Side-chain recognition between a minibinder and a bacterial hydrolase

The target, L-2-amino-thiazoline-4-carboxylic acid hydrolase from Leptospiraceae: MKEGKSEKPIRQLEEIEKEEIRDLLNAGWMTHDAMWFSHCVAEFGIEQTNRINRAAVRSMAAIEAKRIKKLLGMRTVESYDEIRHFVTTGFGLIRGSFMRFEFDFPGDNLFVWNVPRCFAHDGVKRLGQIERYECGIVERIIGWFEALGIGYSIDPAPNGCLMHRQGKCEMIIRLQAS

The starting binder, of 77 residues: NNEAVNRYLKLAKNSKDPEVKNKLMYLLYLMTFVAPESEEDVEQAEKLIKELSEALSDEQFAVVIDFVEAQVKVLNQ

Backbone model:
Amino acid sequence: MKEGKSEKPIRQLEEIEKEEIRDLLNAGWMTHDAMWFSHCVAEFGIEQTNRINRAAVRSMAAIEAKRIKKLLGMRTVESYDEIRHFVTTGFGLIRGSFMRFEFDFPGDNLFVWNVPRCFAHDGVKRLGQIERYECGIVERIIGWFEALGIGYSIDPAPNGCLMHRQGKCEMIIRLQAS
Amino acid sequence: NNEAVNRYLKLAKNSKDPEVKNKLMYLLYLMTFVAPESEEDVEQAEKLIKELSEALSDEQFAVVIDFVEAQVKVLNQ
């Protein structure tokens, strides 16, 4: 019985919102990243995969930071307010709806990071690799700071997967802002 | 559970047919990082399992079934 109208109109590109485009592109990145990681684990094991993955993320983050800085027209990213603007806007540019991280800049040169649910933790755990996994996601943030010449310290040390080791992925990052 | 996943990863590493290897890795992705939430993901996983049953020996396919059963238990928890 096919009496109803056909209706869902085919959308044109200009009808797709910026957030939808961002989400699609970021989902593509995450799919590629997960598939690439899984293939590497199958071929080389977790230890080699960790090393390669973290190096790749760090290198990409350095390039990404320079691109974001240029996009935002920022001459410097040195003061606490400049760092807060860069990071806040940068996260707005790169996050998809599946990225459930939270962050805040509470003052006193502090940057706080919290991930209530982590795609990488859940996937790597189901892949059977979580015990020896070394987080690549934190490398992106570190890569931004280092590429921008921003000194920092992180507590607790982001060894392995904090979600797995302590049940929460939370970090306090002290910035050496000027 | 880790034993079933590890045997699955070894099967995928040792597969010489690129189409079979890619199907194994796609099913792995669907059962780990995606954790099939949509009807479309479930249908894709079922299609891959059927195709793998036709492409693999009975012994190799038992590894696939053990993996799928292990992941279903984890996902239902």

The site comprised two largely helical stretches of the target, Thr31 to Glu43 and Arg117 to Gln129. The binder's second helix lay against both, with further contacts from its first and fourth helices. All structures and binding outcomes here were computed predictions, not experimental measurements. Each trial altered the incumbent, the best design up to that point, and was compared with it.

1. The first trial combined K13N, Y26A and F33P. Binder Lys13 had rested on target Ala42 and Glu43, Tyr26 had grazed target Met35, and Phe33 had packed against target Ala34, Phe119, Gly123 and Val124. The variant was far less likely to bind, by the model, and had no reliable placement. Proline probably both removed a broad nonpolar contact and disturbed the helix, although its effect was not isolated.

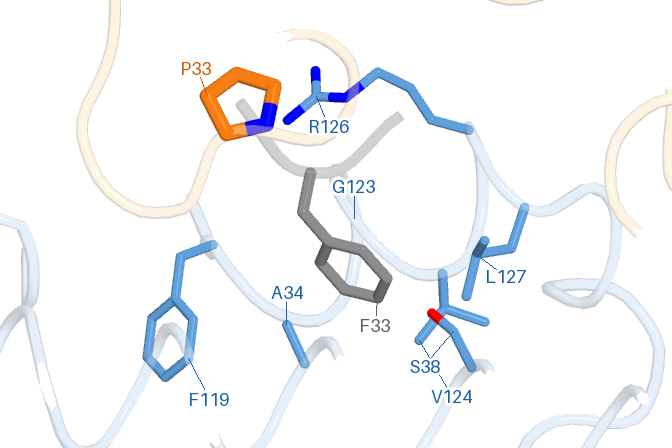
F33P beside target Ala34, Phe119, Gly123 and Val124, with the old side chain gray, the new one orange and target residues blue. Throughout, dashed lines are the polar contacts of just the one model drawn; the description keeps to bonds found in a majority of the models.

2. N2H changed a binder residue that skimmed target Gly128, and F33N put a small amide in place of the Phe33 ring. The predicted effect was strongly negative. Again no dependable complex emerged, suggesting that the mostly nonpolar patch around target Phe119 and Val124 needed a hydrophobic partner.

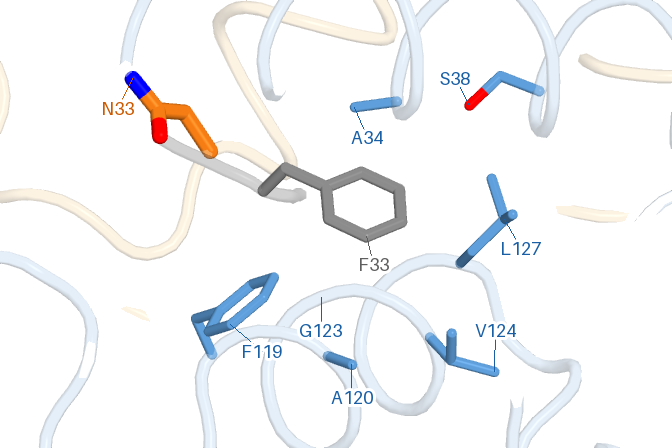
F33N with target Ala34, Phe119, Gly123 and Val124.

3. K21I and T32E replaced binder Lys21, salt-bridged to target Glu43, and Thr32, which packed on target Arg126 and hydrogen-bonded to it through the binder's backbone. The pair was predicted to destabilize the complex severely. No trustworthy arrangement was found, so the loss of the ion pair could not be separated from a possible misfit of the longer, charged glutamate.

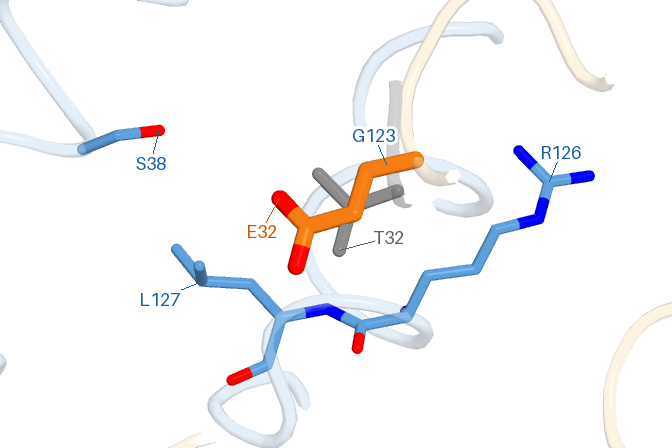
T32E with target Gly123, Arg126 and Leu127.

4. N2M, L28M and Q71D came together. Binder Asn2 had skimmed target Gly128, Leu28 had leaned on target Leu127, and Gln71 had hydrogen-bonded to the backbone of target Arg126. The design was inferior by the score. Both methionines kept their predecessors' contacts, but the shorter Asp71 only brushed Arg126, so the missing hydrogen bond may have contributed.

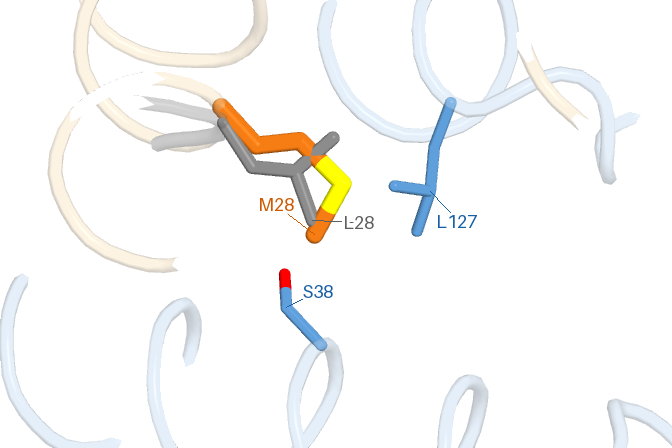
L28M with target Ser38 and Leu127.

5. M25Y and F33W enlarged two residues of the binder's second helix: Met25, which lay on target Ser38 and His39, and Phe33, on the patch around target Phe119. The variant was more likely to bind, by the model, and became the incumbent. Tyr25 kept both partners. Trp33 retained the phenylalanine's contacts, reached target Phe37 and hydrogen-bonded to target Ser38. Binder Leu9 also gained target Leu127, while the Lys21 salt bridge disappeared. The indole's wider face and NH donor plausibly helped, but neither replacement was tested alone.

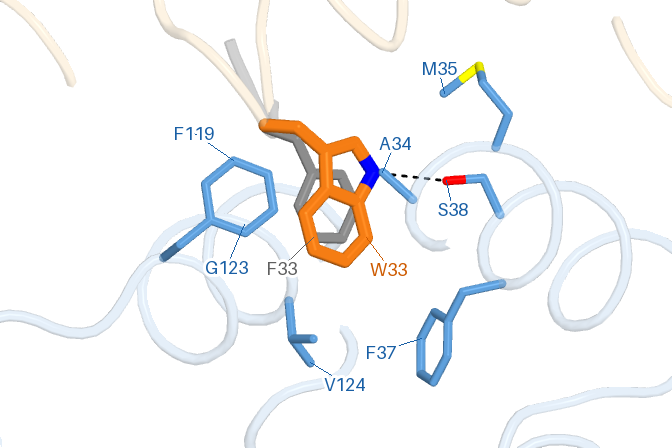
F33W with target Ala34, Phe37, Ser38, Phe119 and Val124.

6. L28I and V34D altered binder Leu28, packed on target Leu127, and Val34, at the fringe of target Arg126. The predicted effect was negative. Ile28 only grazed target Met35, Ser38 and Leu127, Asp34 found no lasting partner, and binder Tyr29 lost its packing on target Ala34. Branching closer to the backbone may have cost isoleucine the leucine's fit.

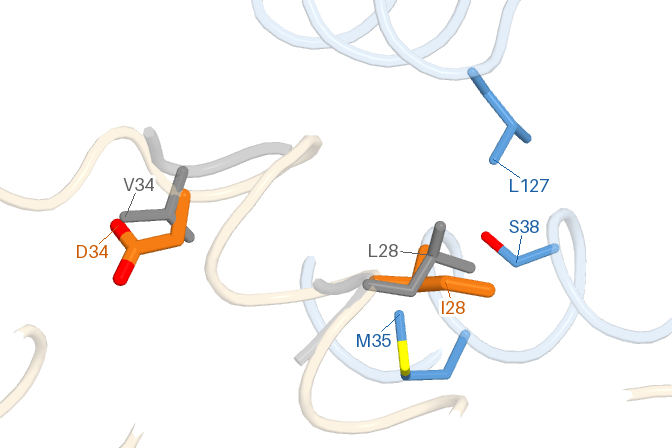
L28I and V34D with target Met35, Ser38 and Leu127.

7. This trial made N6Q, Y29W and L75G. Binder Asn6 had brushed target Gln129, and Leu75 had rested on target Arg126. Tyr29 had covered target Thr31, Ala34 and Met35, hydrogen-bonding to Thr31. The result was about level with the incumbent by the score and was not retained. Trp29 gave up the hydrogen bond but added target Phe119, while Gln6 and Gly75 made only glancing contacts. Gains and losses may have cancelled.

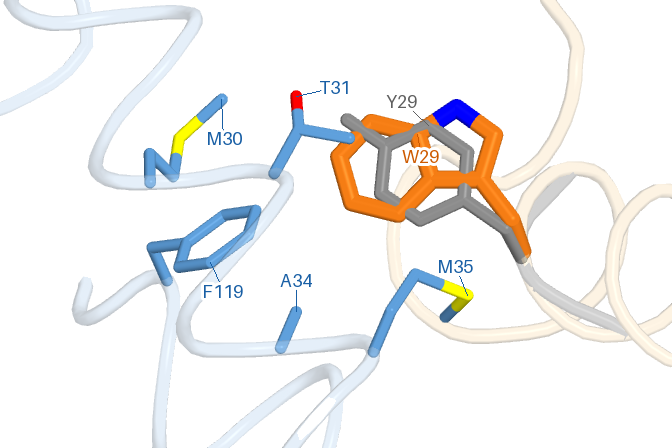
Y29W with target Thr31, Ala34, Met35 and Phe119.

8. L9F and Y25Q replaced binder Leu9, which lay against target Ala42 and Leu127, and Tyr25, against target Ser38 and His39. The design was far inferior by the score. Yet Phe9 added target Val41 and Gln129, binder Thr32 and Trp33 reached target Leu127, and the Lys21 salt bridge returned. Gln25 kept only His39. Uncovering Ser38, or crowding by the new ring, may have outweighed the added contacts.

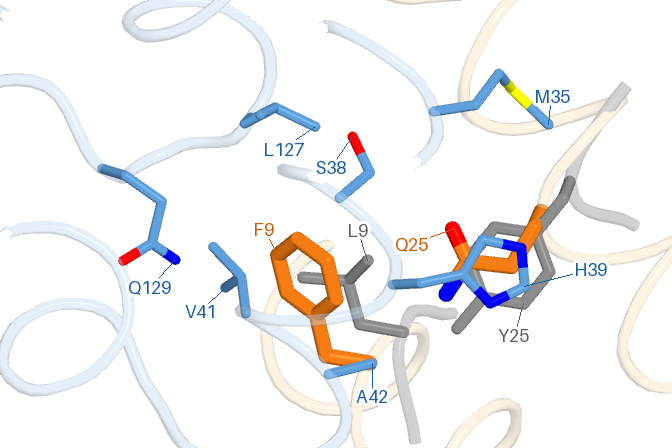
L9F and Y25Q with target Ser38, His39, Val41, Ala42 and Leu127.

9. N6S and A35W changed two peripheral binder residues, Asn6 near target Gln129 and the loop residue Ala35 near target Arg126. The predicted effect was essentially neutral, and the incumbent stayed. Ser6 had no regular partner, whereas Trp35 packed on target Arg100 and Arg117. Aromatic rings often pair well with arginine, but this contact at the rim brought no evident net benefit.

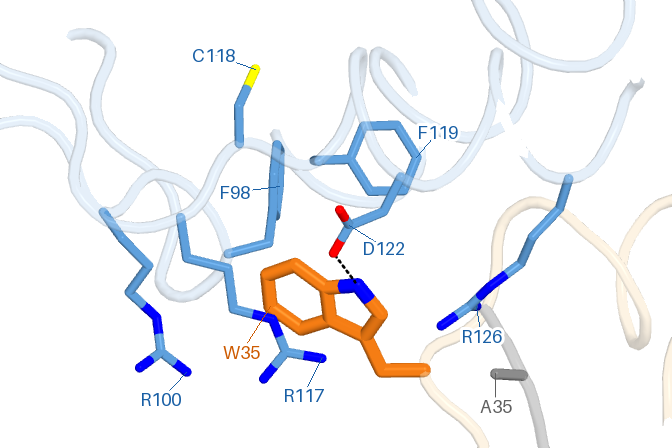
A35W with target Arg100, Arg117 and Arg126.

10. K13M, Y25H and L28F were applied to binder Lys13, resting on target Ala42 and Glu43, Tyr25, on target Ser38 and His39, and Leu28, on target Leu127. Together they were predicted to destabilize the complex greatly. Met13 shifted to His39, His25 barely reached the target, and Phe28 spread onto target Met35 and Ser38. Binder Val74 met target Arg126, but binder Leu9, Tyr29 and Trp33 each lost a partner, suggesting that the helices sat less snugly.

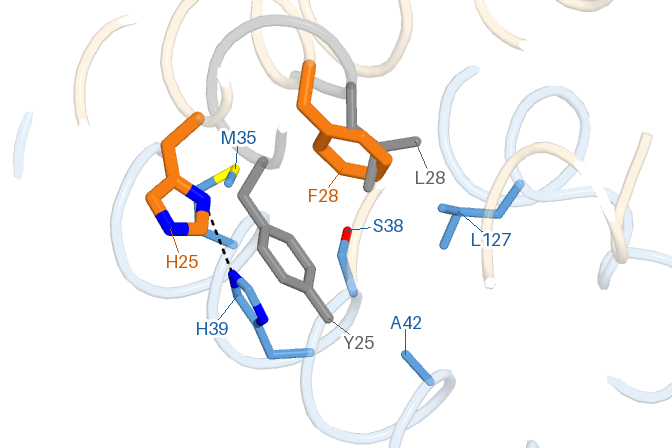
L28F and Y25H with target Met35, Ser38, His39 and Leu127.

11. Y25I, W33F and Q71F removed binder Tyr25 from target Ser38 and His39, Trp33 from the Phe119 patch, and Gln71 from its bond to the target Arg126 backbone. The variant was less likely to bind, by the model. Ile25 held both partners, and Phe71 packed on Arg126 without hydrogen bonding. Phe33 picked up target Leu127 but lost target Phe37 and the bond to Ser38. Although other contacts also shifted, the result was consistent with a preference for tryptophan.

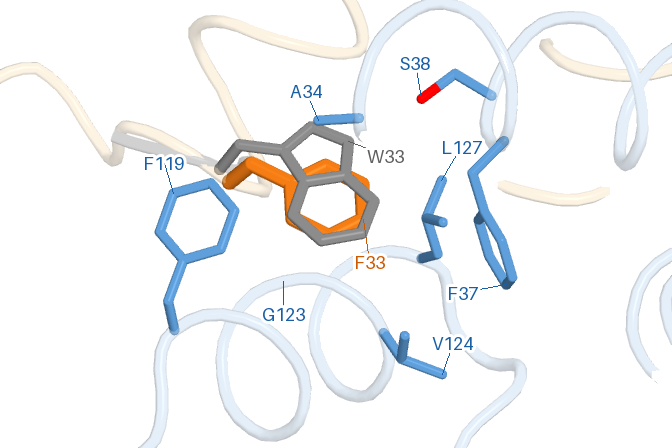
W33F with target Ala34, Phe37, Ser38, Phe119 and Leu127.

12. T32S, A35V and L75P all lay around target Arg126. Binder Thr32 had packed on it and hydrogen-bonded to it, Leu75 had packed on it, and Ala35 had grazed it. The design was about as likely to bind as the incumbent, by the model, and was set aside. Ser32 kept the packing without the bond, Val35 packed on the arginine, and Pro75 scarcely met it. New hydrogen bonds to Arg126 from the backbones of binder Gln71 and Val74 perhaps compensated.

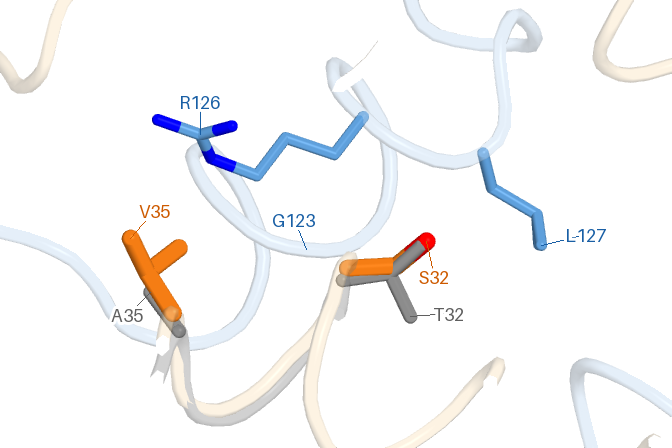
T32S and A35V with target Gly123, Arg126 and Leu127.

13. V34K, Q71M and V74E replaced binder Val34, which skimmed target Arg126, Gln71, bonded to that arginine's backbone, and Val74, which had no persistent contact. The set was predicted to stabilize the complex and became the incumbent. Lys34 made no lasting contact and Met71 only brushed Arg126, so the glutamine's bond was dispensable in this combination. Glu74 packed on Arg126. Opposite charges may have helped, though no salt bridge was seen and the replacements were not separated.

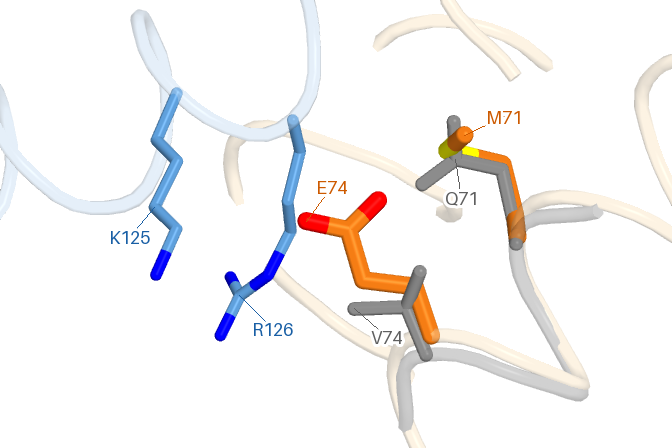
Q71M and V74E with target Lys125 and Arg126.

14. Y25N and A35V changed binder Tyr25, on target Ser38 and His39, and Ala35, at the edge of target Arg126. The predicted effect was sharply negative. Asn25 hydrogen-bonded to His39 but lost the packing, and Val35 had no stable partner. Binder Lys13 traded its packing for a salt bridge to target Glu43, and Leu9 lost target Leu127, while binder Trp33 and Glu74 each gained a contact. Polar bonds apparently could not replace the ring's coverage.

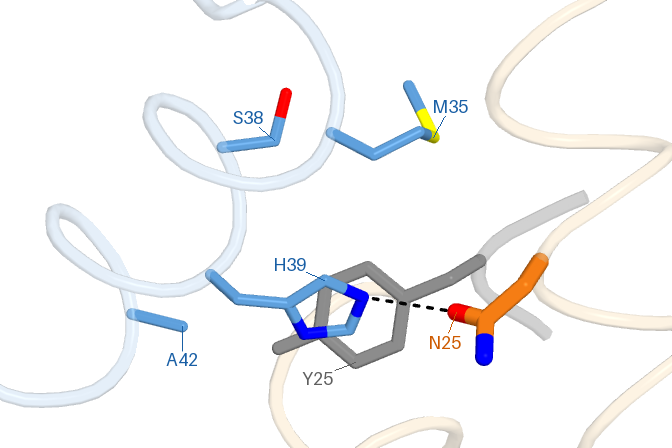
Y25N with target Ser38 and His39.

15. L9N, A35K and E37R replaced binder Leu9, packed on target Ala42 and Leu127, and the loop residues Ala35 and Glu37, which grazed target Arg126 and Arg117 respectively. By the score, the variant was greatly inferior. Asn9 barely met the leucine's partners, and Arg37 made no steady contact. Lys35 paired with target Asp122 but approached the like-charged Arg117. Binder Tyr25 lost target Ser38, and Tyr29 lost target Ala34. Weaker nonpolar packing and charge repulsion were both plausible causes.

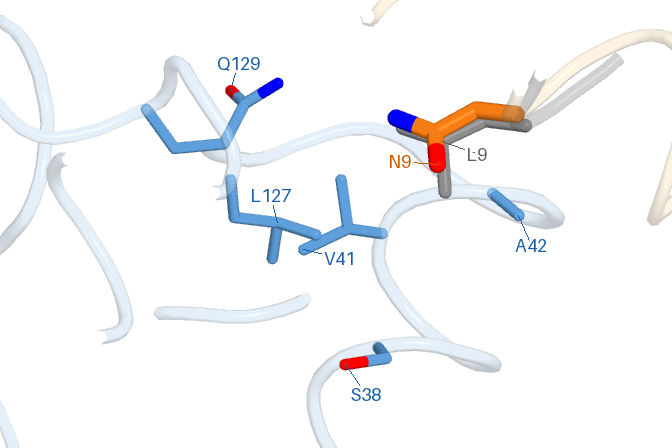
L9N with target Ala42 and Leu127.

The best design came from trial 13 and carried M25Y, F33W, V34K, Q71M and V74E. It was far superior to the start by the score, with a confidently predicted interface.

Its sequence: NNEAVNRYLKLAKNSKDPEVKNKLYYLLYLMTWKAPESEEDVEQAEKLIKELSEALSDEQFAVVIDFVEAMVKELNQ

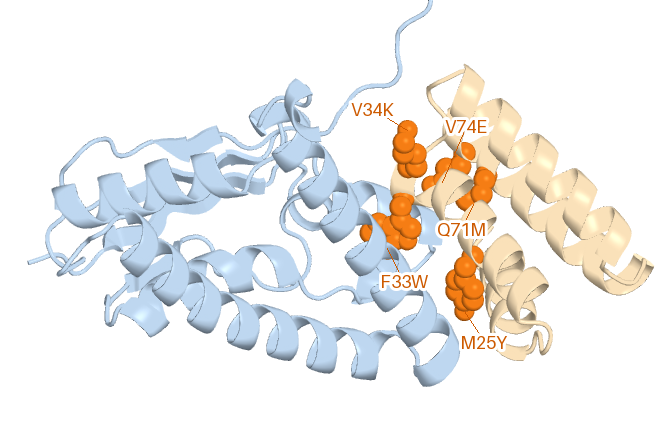
The final complex, with the target pale blue, the binder pale orange and side chains that differ from the start as orange spheres.

The predictions favored a largely nonpolar interface centered on the binder's second helix, although every preference was inferred from combined replacements. Position 33 called for a large aromatic, preferably tryptophan, to cover target Ala34, Phe37, Phe119, Gly123 and Val124 and bond to Ser38. Position 25 needed enough hydrophobic surface to span target Ser38 and His39, as tyrosine did, and position 29 suited an aromatic over target Thr31, Ala34 and Met35. Leucines at 9 and 28, with binder Val5, enclosed target Leu127, while Lys13 rested on target Ala42 and Glu43. Target Arg126 accepted varied partners, finally binder Thr32, Glu74 and Leu75.

The predictions disfavored designs with proline or asparagine at 33, glutamine, histidine or asparagine at 25, glutamate at 32, or any of the tested substitutes for the leucines at 9 and 28. Added salt bridges did not rescue designs in which the central packing had loosened.